# An antibody Fv against a DUF6966 protein

The starting design is an antibody Fv that straddles a glycine-rich loop and its neighbouring helices on a DUF6966 domain-containing protein from Streptosporangiales. All structures and binding effects here are computed, not measured.

Target: MAAPSEEDRVRRVLHALIELLERAGEPHASYAEGLRRLDSQVEEAHDRDSPELLQYAIRHILSLNGGMGSFRDVVLMNAQGVLPEQDEFYELRGQLFEAARDELR

Starting design: VH: EVQLVESGGGLVQPGGSLRLSCAASGFTVSDSVMNWVRQAPGKGLEWVGEIRDVLGVVTTHYAESVKGRFTISRDDSKNSLYLQMNSLKTEDTAVYYCARFDDDKYYDPDDEEFIHPWGQGTTVTVSS VL: DIVMTQTPLSLSVTPGQPASISCKSSQSVVYDGYDTYLNWVLQKPGQSPQRLIYEASYRASGVPDRFSGSGSGTDFTLKISRVEAEDVGVYYCMQDYSAPTFGQGTKLEIK

Numbering is sequential along each chain. Heavy-chain CDR-H2 covers target Tyr31, Leu35 and Phe71, while CDR-H3 lies along the helix bearing target Arg59 and Ser63. Light-chain loops face target Asn65, Arg72 and Arg101. Each variant is compared with its parent, the best design so far, and its mutations carry forward only if it ranks better.

## The central loop and its flanking helix

### Variant 1

How does heavy-chain G56A+Y106D with light-chain Y37H+S98T fare?

Result: It ranks far worse, and no reliable pose emerges. In the parent, heavy-chain Tyr106 rests against target Arg59, Leu62 and Leu104, and light-chain Tyr37 hydrogen-bonds to target Asn65 and Gly67. Aspartate probably suits the leucines poorly, and histidine may not reach the loop.

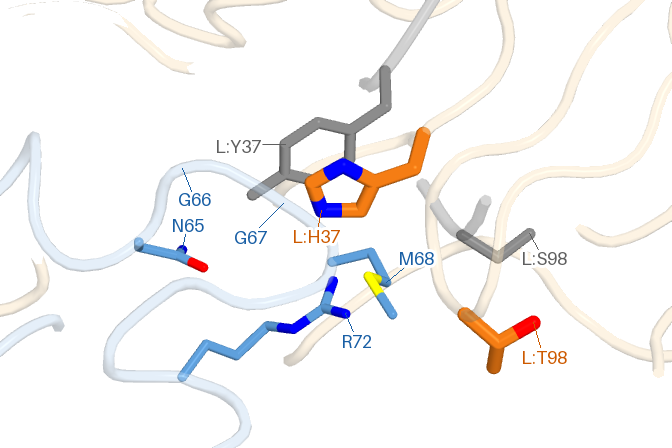
Light-chain Y37H+S98T near target Asn65, Gly67 and Met68, with old side chains gray, new ones orange and target residues blue. Throughout, dashed lines are the polar contacts of just the one model drawn; the discussion ignores those that don't recur across predictions.

### Variant 2

What follows from heavy-chain Y106W with light-chain Y34W+D35Y+Y37T?

Result: A predicted loss. Heavy-chain Trp106 keeps target Leu62 but loses Arg59 and Leu104. Light-chain Trp34 still meets target Arg101, but Tyr35 forfeits the salt bridge to it, and neither Tyr35 nor Thr37 hydrogen-bonds to the target loop.

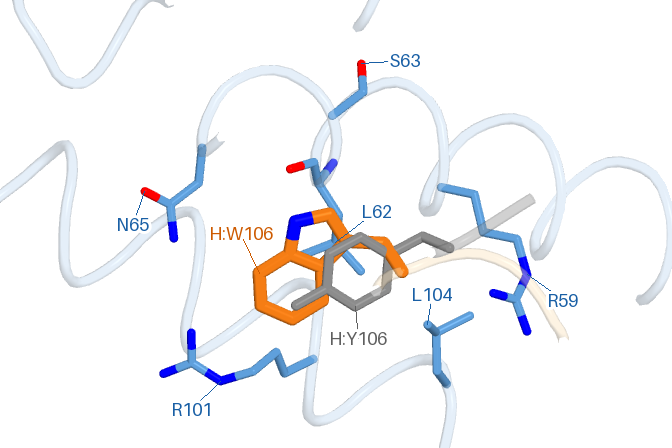
Heavy-chain Y106W with target Arg59, Leu62 and Leu104.

### Variant 3

Where does heavy-chain R52M with light-chain Y34D+D35Q+Y97W rank?

Result: It is far inferior by the score and cannot be placed with confidence. Methionine cannot reproduce the hydrogen bond from heavy-chain Arg52 to the target Met68 backbone, and light-chain Gln35 lacks the charge that pairs with target Arg101. Either may contribute.

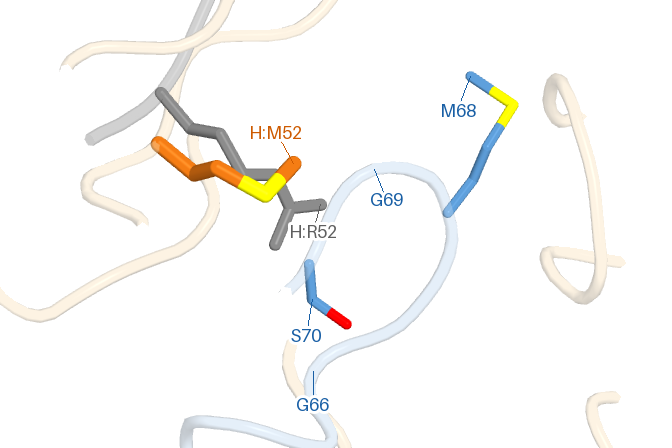
Heavy-chain R52M with target Met68, Gly69 and Ser70.

### Variant 4

What does heavy-chain V29I+D104S+D108L with light-chain S98D do?

Result: It ranks better and becomes the parent. Heavy-chain Leu108 now leans on target Arg59, and heavy-chain Ser104 grazes target Ser63, where neither aspartate holds a steady contact. These additions may outweigh the lost bond between light-chain Tyr37 and target Gly67. Heavy-chain Ile29 stays off the target, and light-chain Asp98 only brushes target Met68.

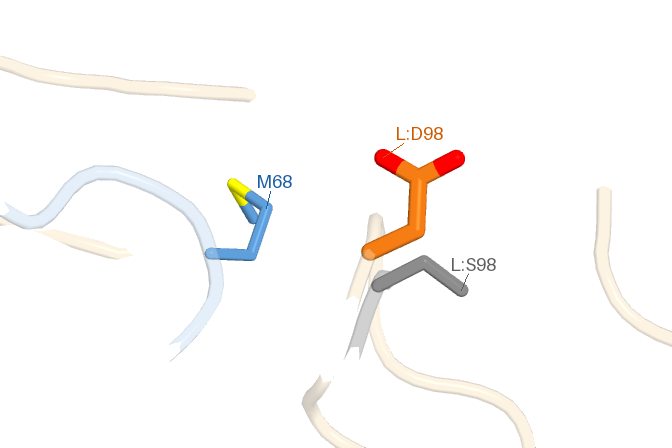
Light-chain S98D beside target Met68.

## The hydrophobic patch and the target arginines

### Variant 5

How does heavy-chain V54I+L55T with light-chain Y34Q+D96Q compare?

Result: This variant ranks worse. Heavy-chain Thr55 gains a hydrogen bond to the target Tyr31 backbone but gives up leucine's packing against target Tyr31, Leu35 and Phe71. The other mutated positions keep their contacts, so poorer coverage of this hydrophobic patch is a plausible cause.

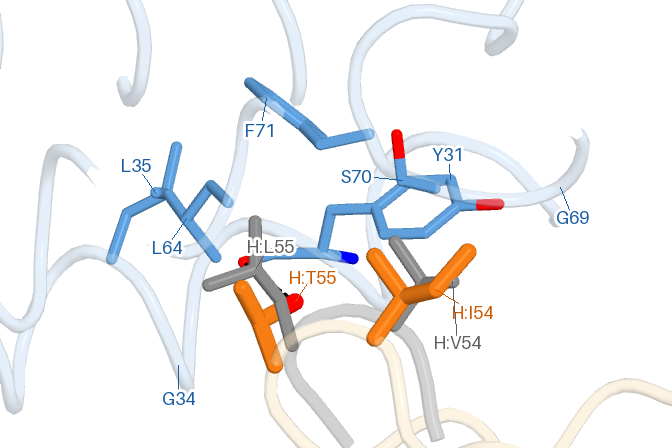
Heavy-chain V54I+L55T with target Tyr31, Leu35, Leu64 and Phe71.

### Variant 6

What happens with heavy-chain Y106E+Y107H and light-chain Y31E+Y34P?

Result: A large predicted loss. Both new heavy-chain residues and light-chain Pro34 disengage from the target. Light-chain Glu31 forms a salt bridge with target Arg72, but bonds to target Asn65, Met68 and Arg101 vanish elsewhere, suggesting that the tyrosines together help seat the Fv.

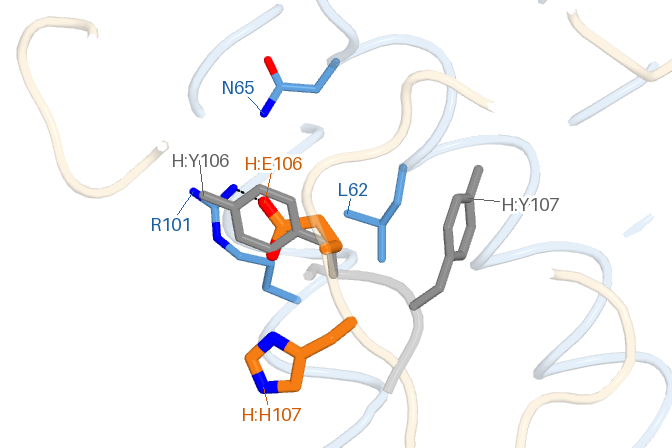
Heavy-chain Y106E+Y107H with target Leu62, Asn65 and Arg101, the parent overlaid on the new pose.

### Variant 7

How does heavy-chain R52G+L108R with light-chain D32G+A99L fare?

Result: By the score, it is inferior. Heavy-chain Gly52 has no side chain to hold the target loop, and light-chain Gly32 loses the salt bridge to target Arg101. Heavy-chain Arg108 leaves target Arg59, perhaps through charge repulsion. Light-chain Leu99 touches target Met68, as alanine does.

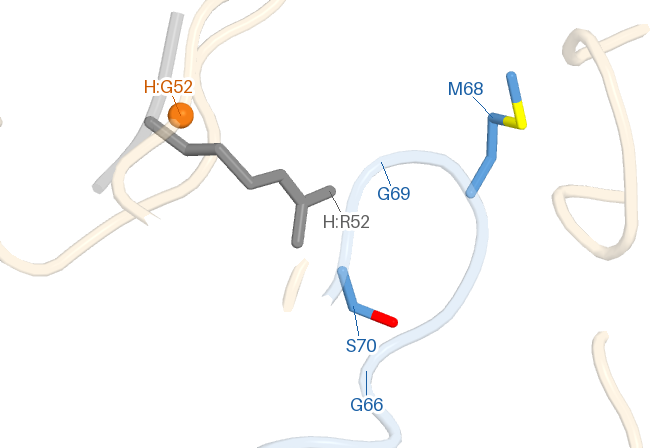
Heavy-chain R52G with target Met68, Gly69 and Ser70.

### Variant 8

What comes of heavy-chain V57A+S104G with light-chain Y34V+Y97R?

Result: It ranks worse. Heavy-chain Ala57 seems too short to reach target Ser30 and Tyr31, and heavy-chain Gly104 loses a faint contact. Light-chain Val34 and Arg97 preserve their predecessors' contacts, though the latter puts positive charge near target Arg72. Light-chain Asp32 also loses its salt bridge.

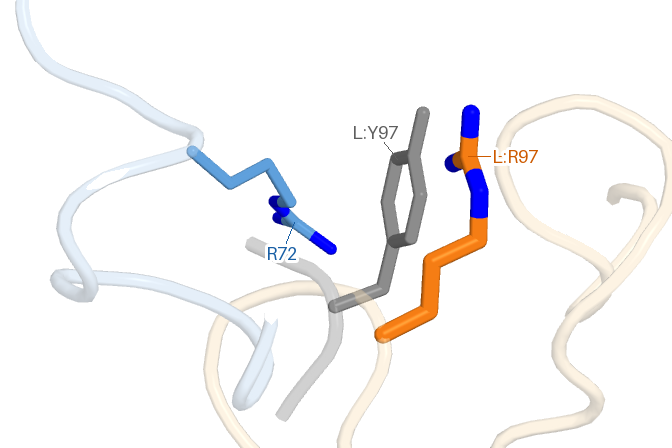
Light-chain Y97R beside target Arg72.

### Variant 9

Where does heavy-chain D102N+Y107F with light-chain D96N+Y97D rank?

Result: It is superior by the score and becomes the parent. Light-chain Asp97 keeps its backbone hydrogen bond to target Arg72 and adds a salt bridge, a likely contributor. Heavy-chain Phe107 gives up a hydrogen bond to target Ser63 but lies against both it and His60. Light-chain Asn96 retains a backbone bond with target Met68, light-chain Tyr37 regains its bond to target Gly67, and heavy-chain Asn102 makes no lasting contact.

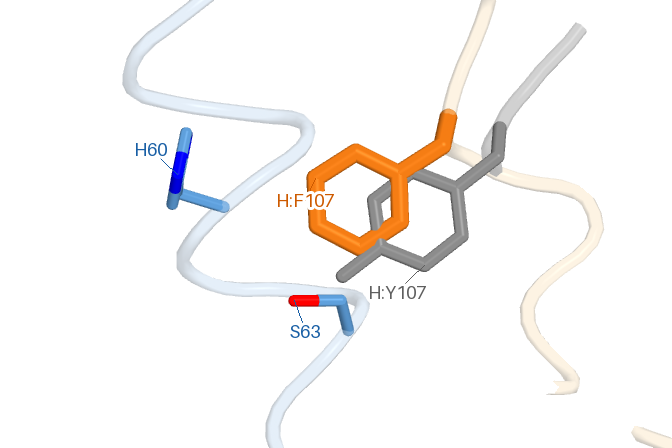
Heavy-chain Y107F with target His60 and Ser63.

## CDR-H3 and the contacts around target Met68

### Variant 10

What does heavy-chain R52L+Y106L with light-chain D35Y+D97Y do?

Result: The predicted loss is large. Heavy-chain Leu52 cannot hydrogen-bond to the loop as arginine does, and heavy-chain Leu106 and Phe107 lose their hold on the helix. Light-chain Tyr35 touches target Asn65 without bonding, and the salt bridges to target Arg72 and Arg101 disappear.

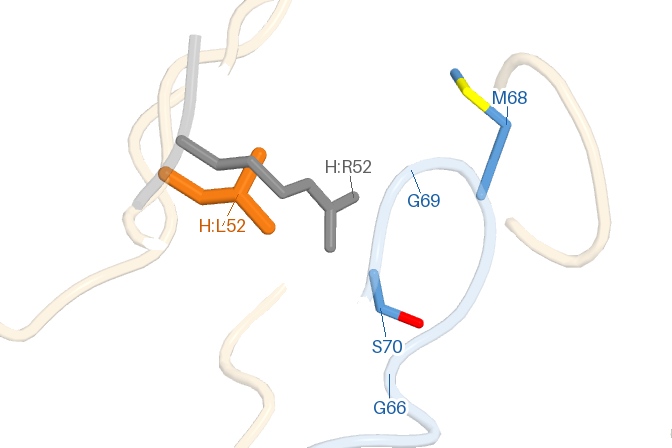
Heavy-chain R52L with target Met68, Gly69 and Ser70.

### Variant 11

How does heavy-chain F101W+E113G+F114S+H116E compare?

Result: A predicted gain makes this the parent. None of these positions steadily touches the target, before or after. Heavy-chain Asp103 gains contact with target Gly66, while heavy-chain Tyr106 and Phe107 shed some packing. The contacts do not explain the gain; a change in CDR-H3 shape is one possibility.

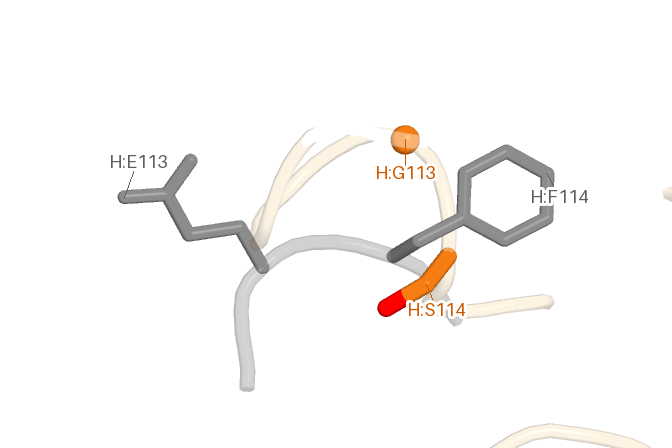
Heavy-chain E113G+F114S, with the parent overlaid on the new pose and no target residue near enough to draw.

### Variant 12

What follows from heavy-chain R52W with light-chain Y34L+D35L+D97R?

Result: It ranks far worse. Heavy-chain Trp52 reaches only target Ser70, losing the Met68 bond. Light-chain Leu35 loses the hydrogen bond to target Asn65, and light-chain Arg97 faces target Arg72 with a like charge. A new backbone bond from light-chain Leu34 to target Arg101 apparently cannot compensate.

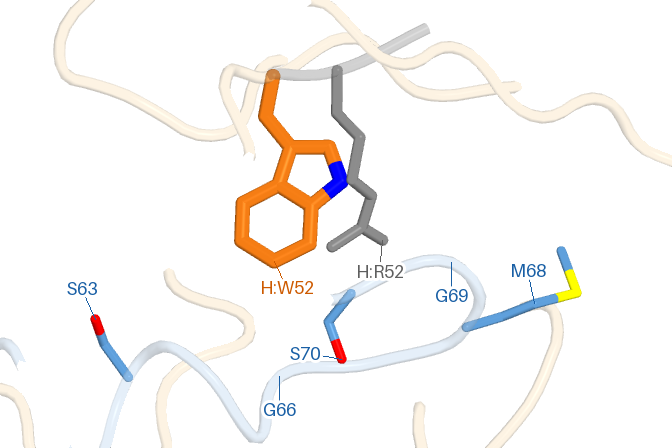
Heavy-chain R52W with target Met68, Gly69 and Ser70.

### Variant 13

What happens with heavy-chain Y106R+F107L and light-chain D35L+N96Y?

Result: This combination is far inferior by the score. Heavy-chain Arg106 abandons target Leu62 and Leu104, probably poor partners for a charge, and neighbouring CDR-H3 contacts fall away. Light-chain Leu35 again loses the bond to target Asn65, although light-chain Tyr96 adds contact with target Gly66.

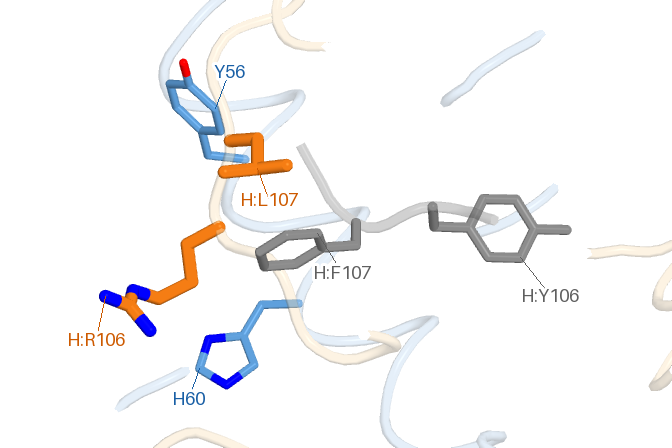
Heavy-chain Y106R+F107L with target Tyr56 and His60, the parent overlaid on the new pose.

### Variant 14

How does heavy-chain R52V+D103Q+L108D with light-chain Y34E fare?

Result: A predicted loss. Light-chain Glu34 adds a salt bridge to target Arg101, but heavy-chain Val52 merely skims the loop. Heavy-chain Gln103 and Asp108 lose target Gly66 and Arg59, respectively. Together these losses seem to outweigh the new charge pair.

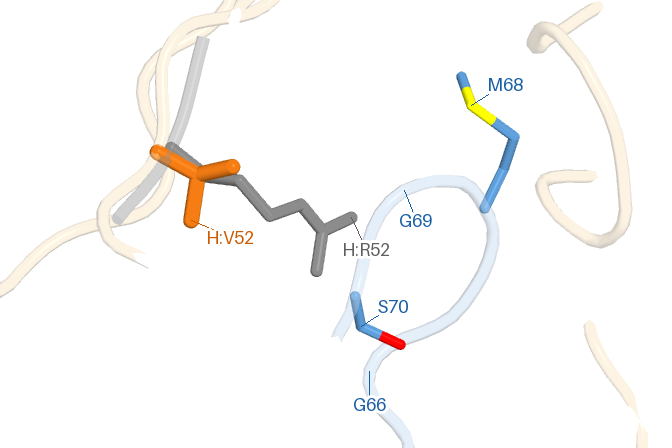
Heavy-chain R52V with target Met68, Gly69 and Ser70.

## The whole interface

Variant 11 is the best overall and ranks far better than the start. It accumulates heavy-chain V29I+F101W+D102N+D104S+Y107F+D108L+E113G+F114S+H116E and light-chain D96N+Y97D+S98D.

Final design: VH: EVQLVESGGGLVQPGGSLRLSCAASGFTISDSVMNWVRQAPGKGLEWVGEIRDVLGVVTTHYAESVKGRFTISRDDSKNSLYLQMNSLKTEDTAVYYCARWNDSKYFLPDDEGSIEPWGQGTTVTVSS VL: DIVMTQTPLSLSVTPGQPASISCKSSQSVVYDGYDTYLNWVLQKPGQSPQRLIYEASYRASGVPDRFSGSGSGTDFTLKISRVEAEDVGVYYCMQNDDAPTFGQGTKLEIK

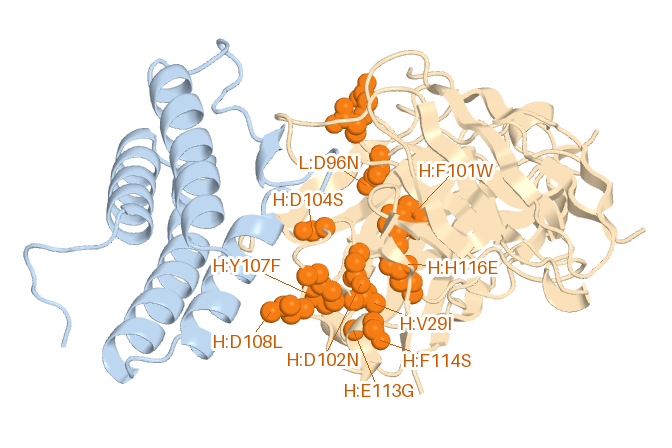
The final complex, with the target pale blue, the binder pale orange and side chains that differ from the start as orange spheres.

Because mutations always come in groups, individual preferences are inferred. At the target's central loop, the predictions favor hydrogen-bonding side chains: heavy-chain Arg52 and light-chain Asp35 and Tyr37. On the hydrophobic patch they favor aliphatic heavy-chain Val54, Leu55 and Val57. Heavy-chain Tyr106 suits target Leu62 and Leu104, with heavy-chain Leu108 against target Arg59. Acidic light-chain Asp32 and Asp97 complement target Arg101 and Arg72, alongside aromatic light-chain Tyr34 and Tyr31.

The predictions disfavor replacing heavy-chain Arg52 or Tyr106, shrinking the residues on the hydrophobic patch, trading the loop's hydrogen bonds for nonpolar bulk, and placing positive charge beside the target's arginines.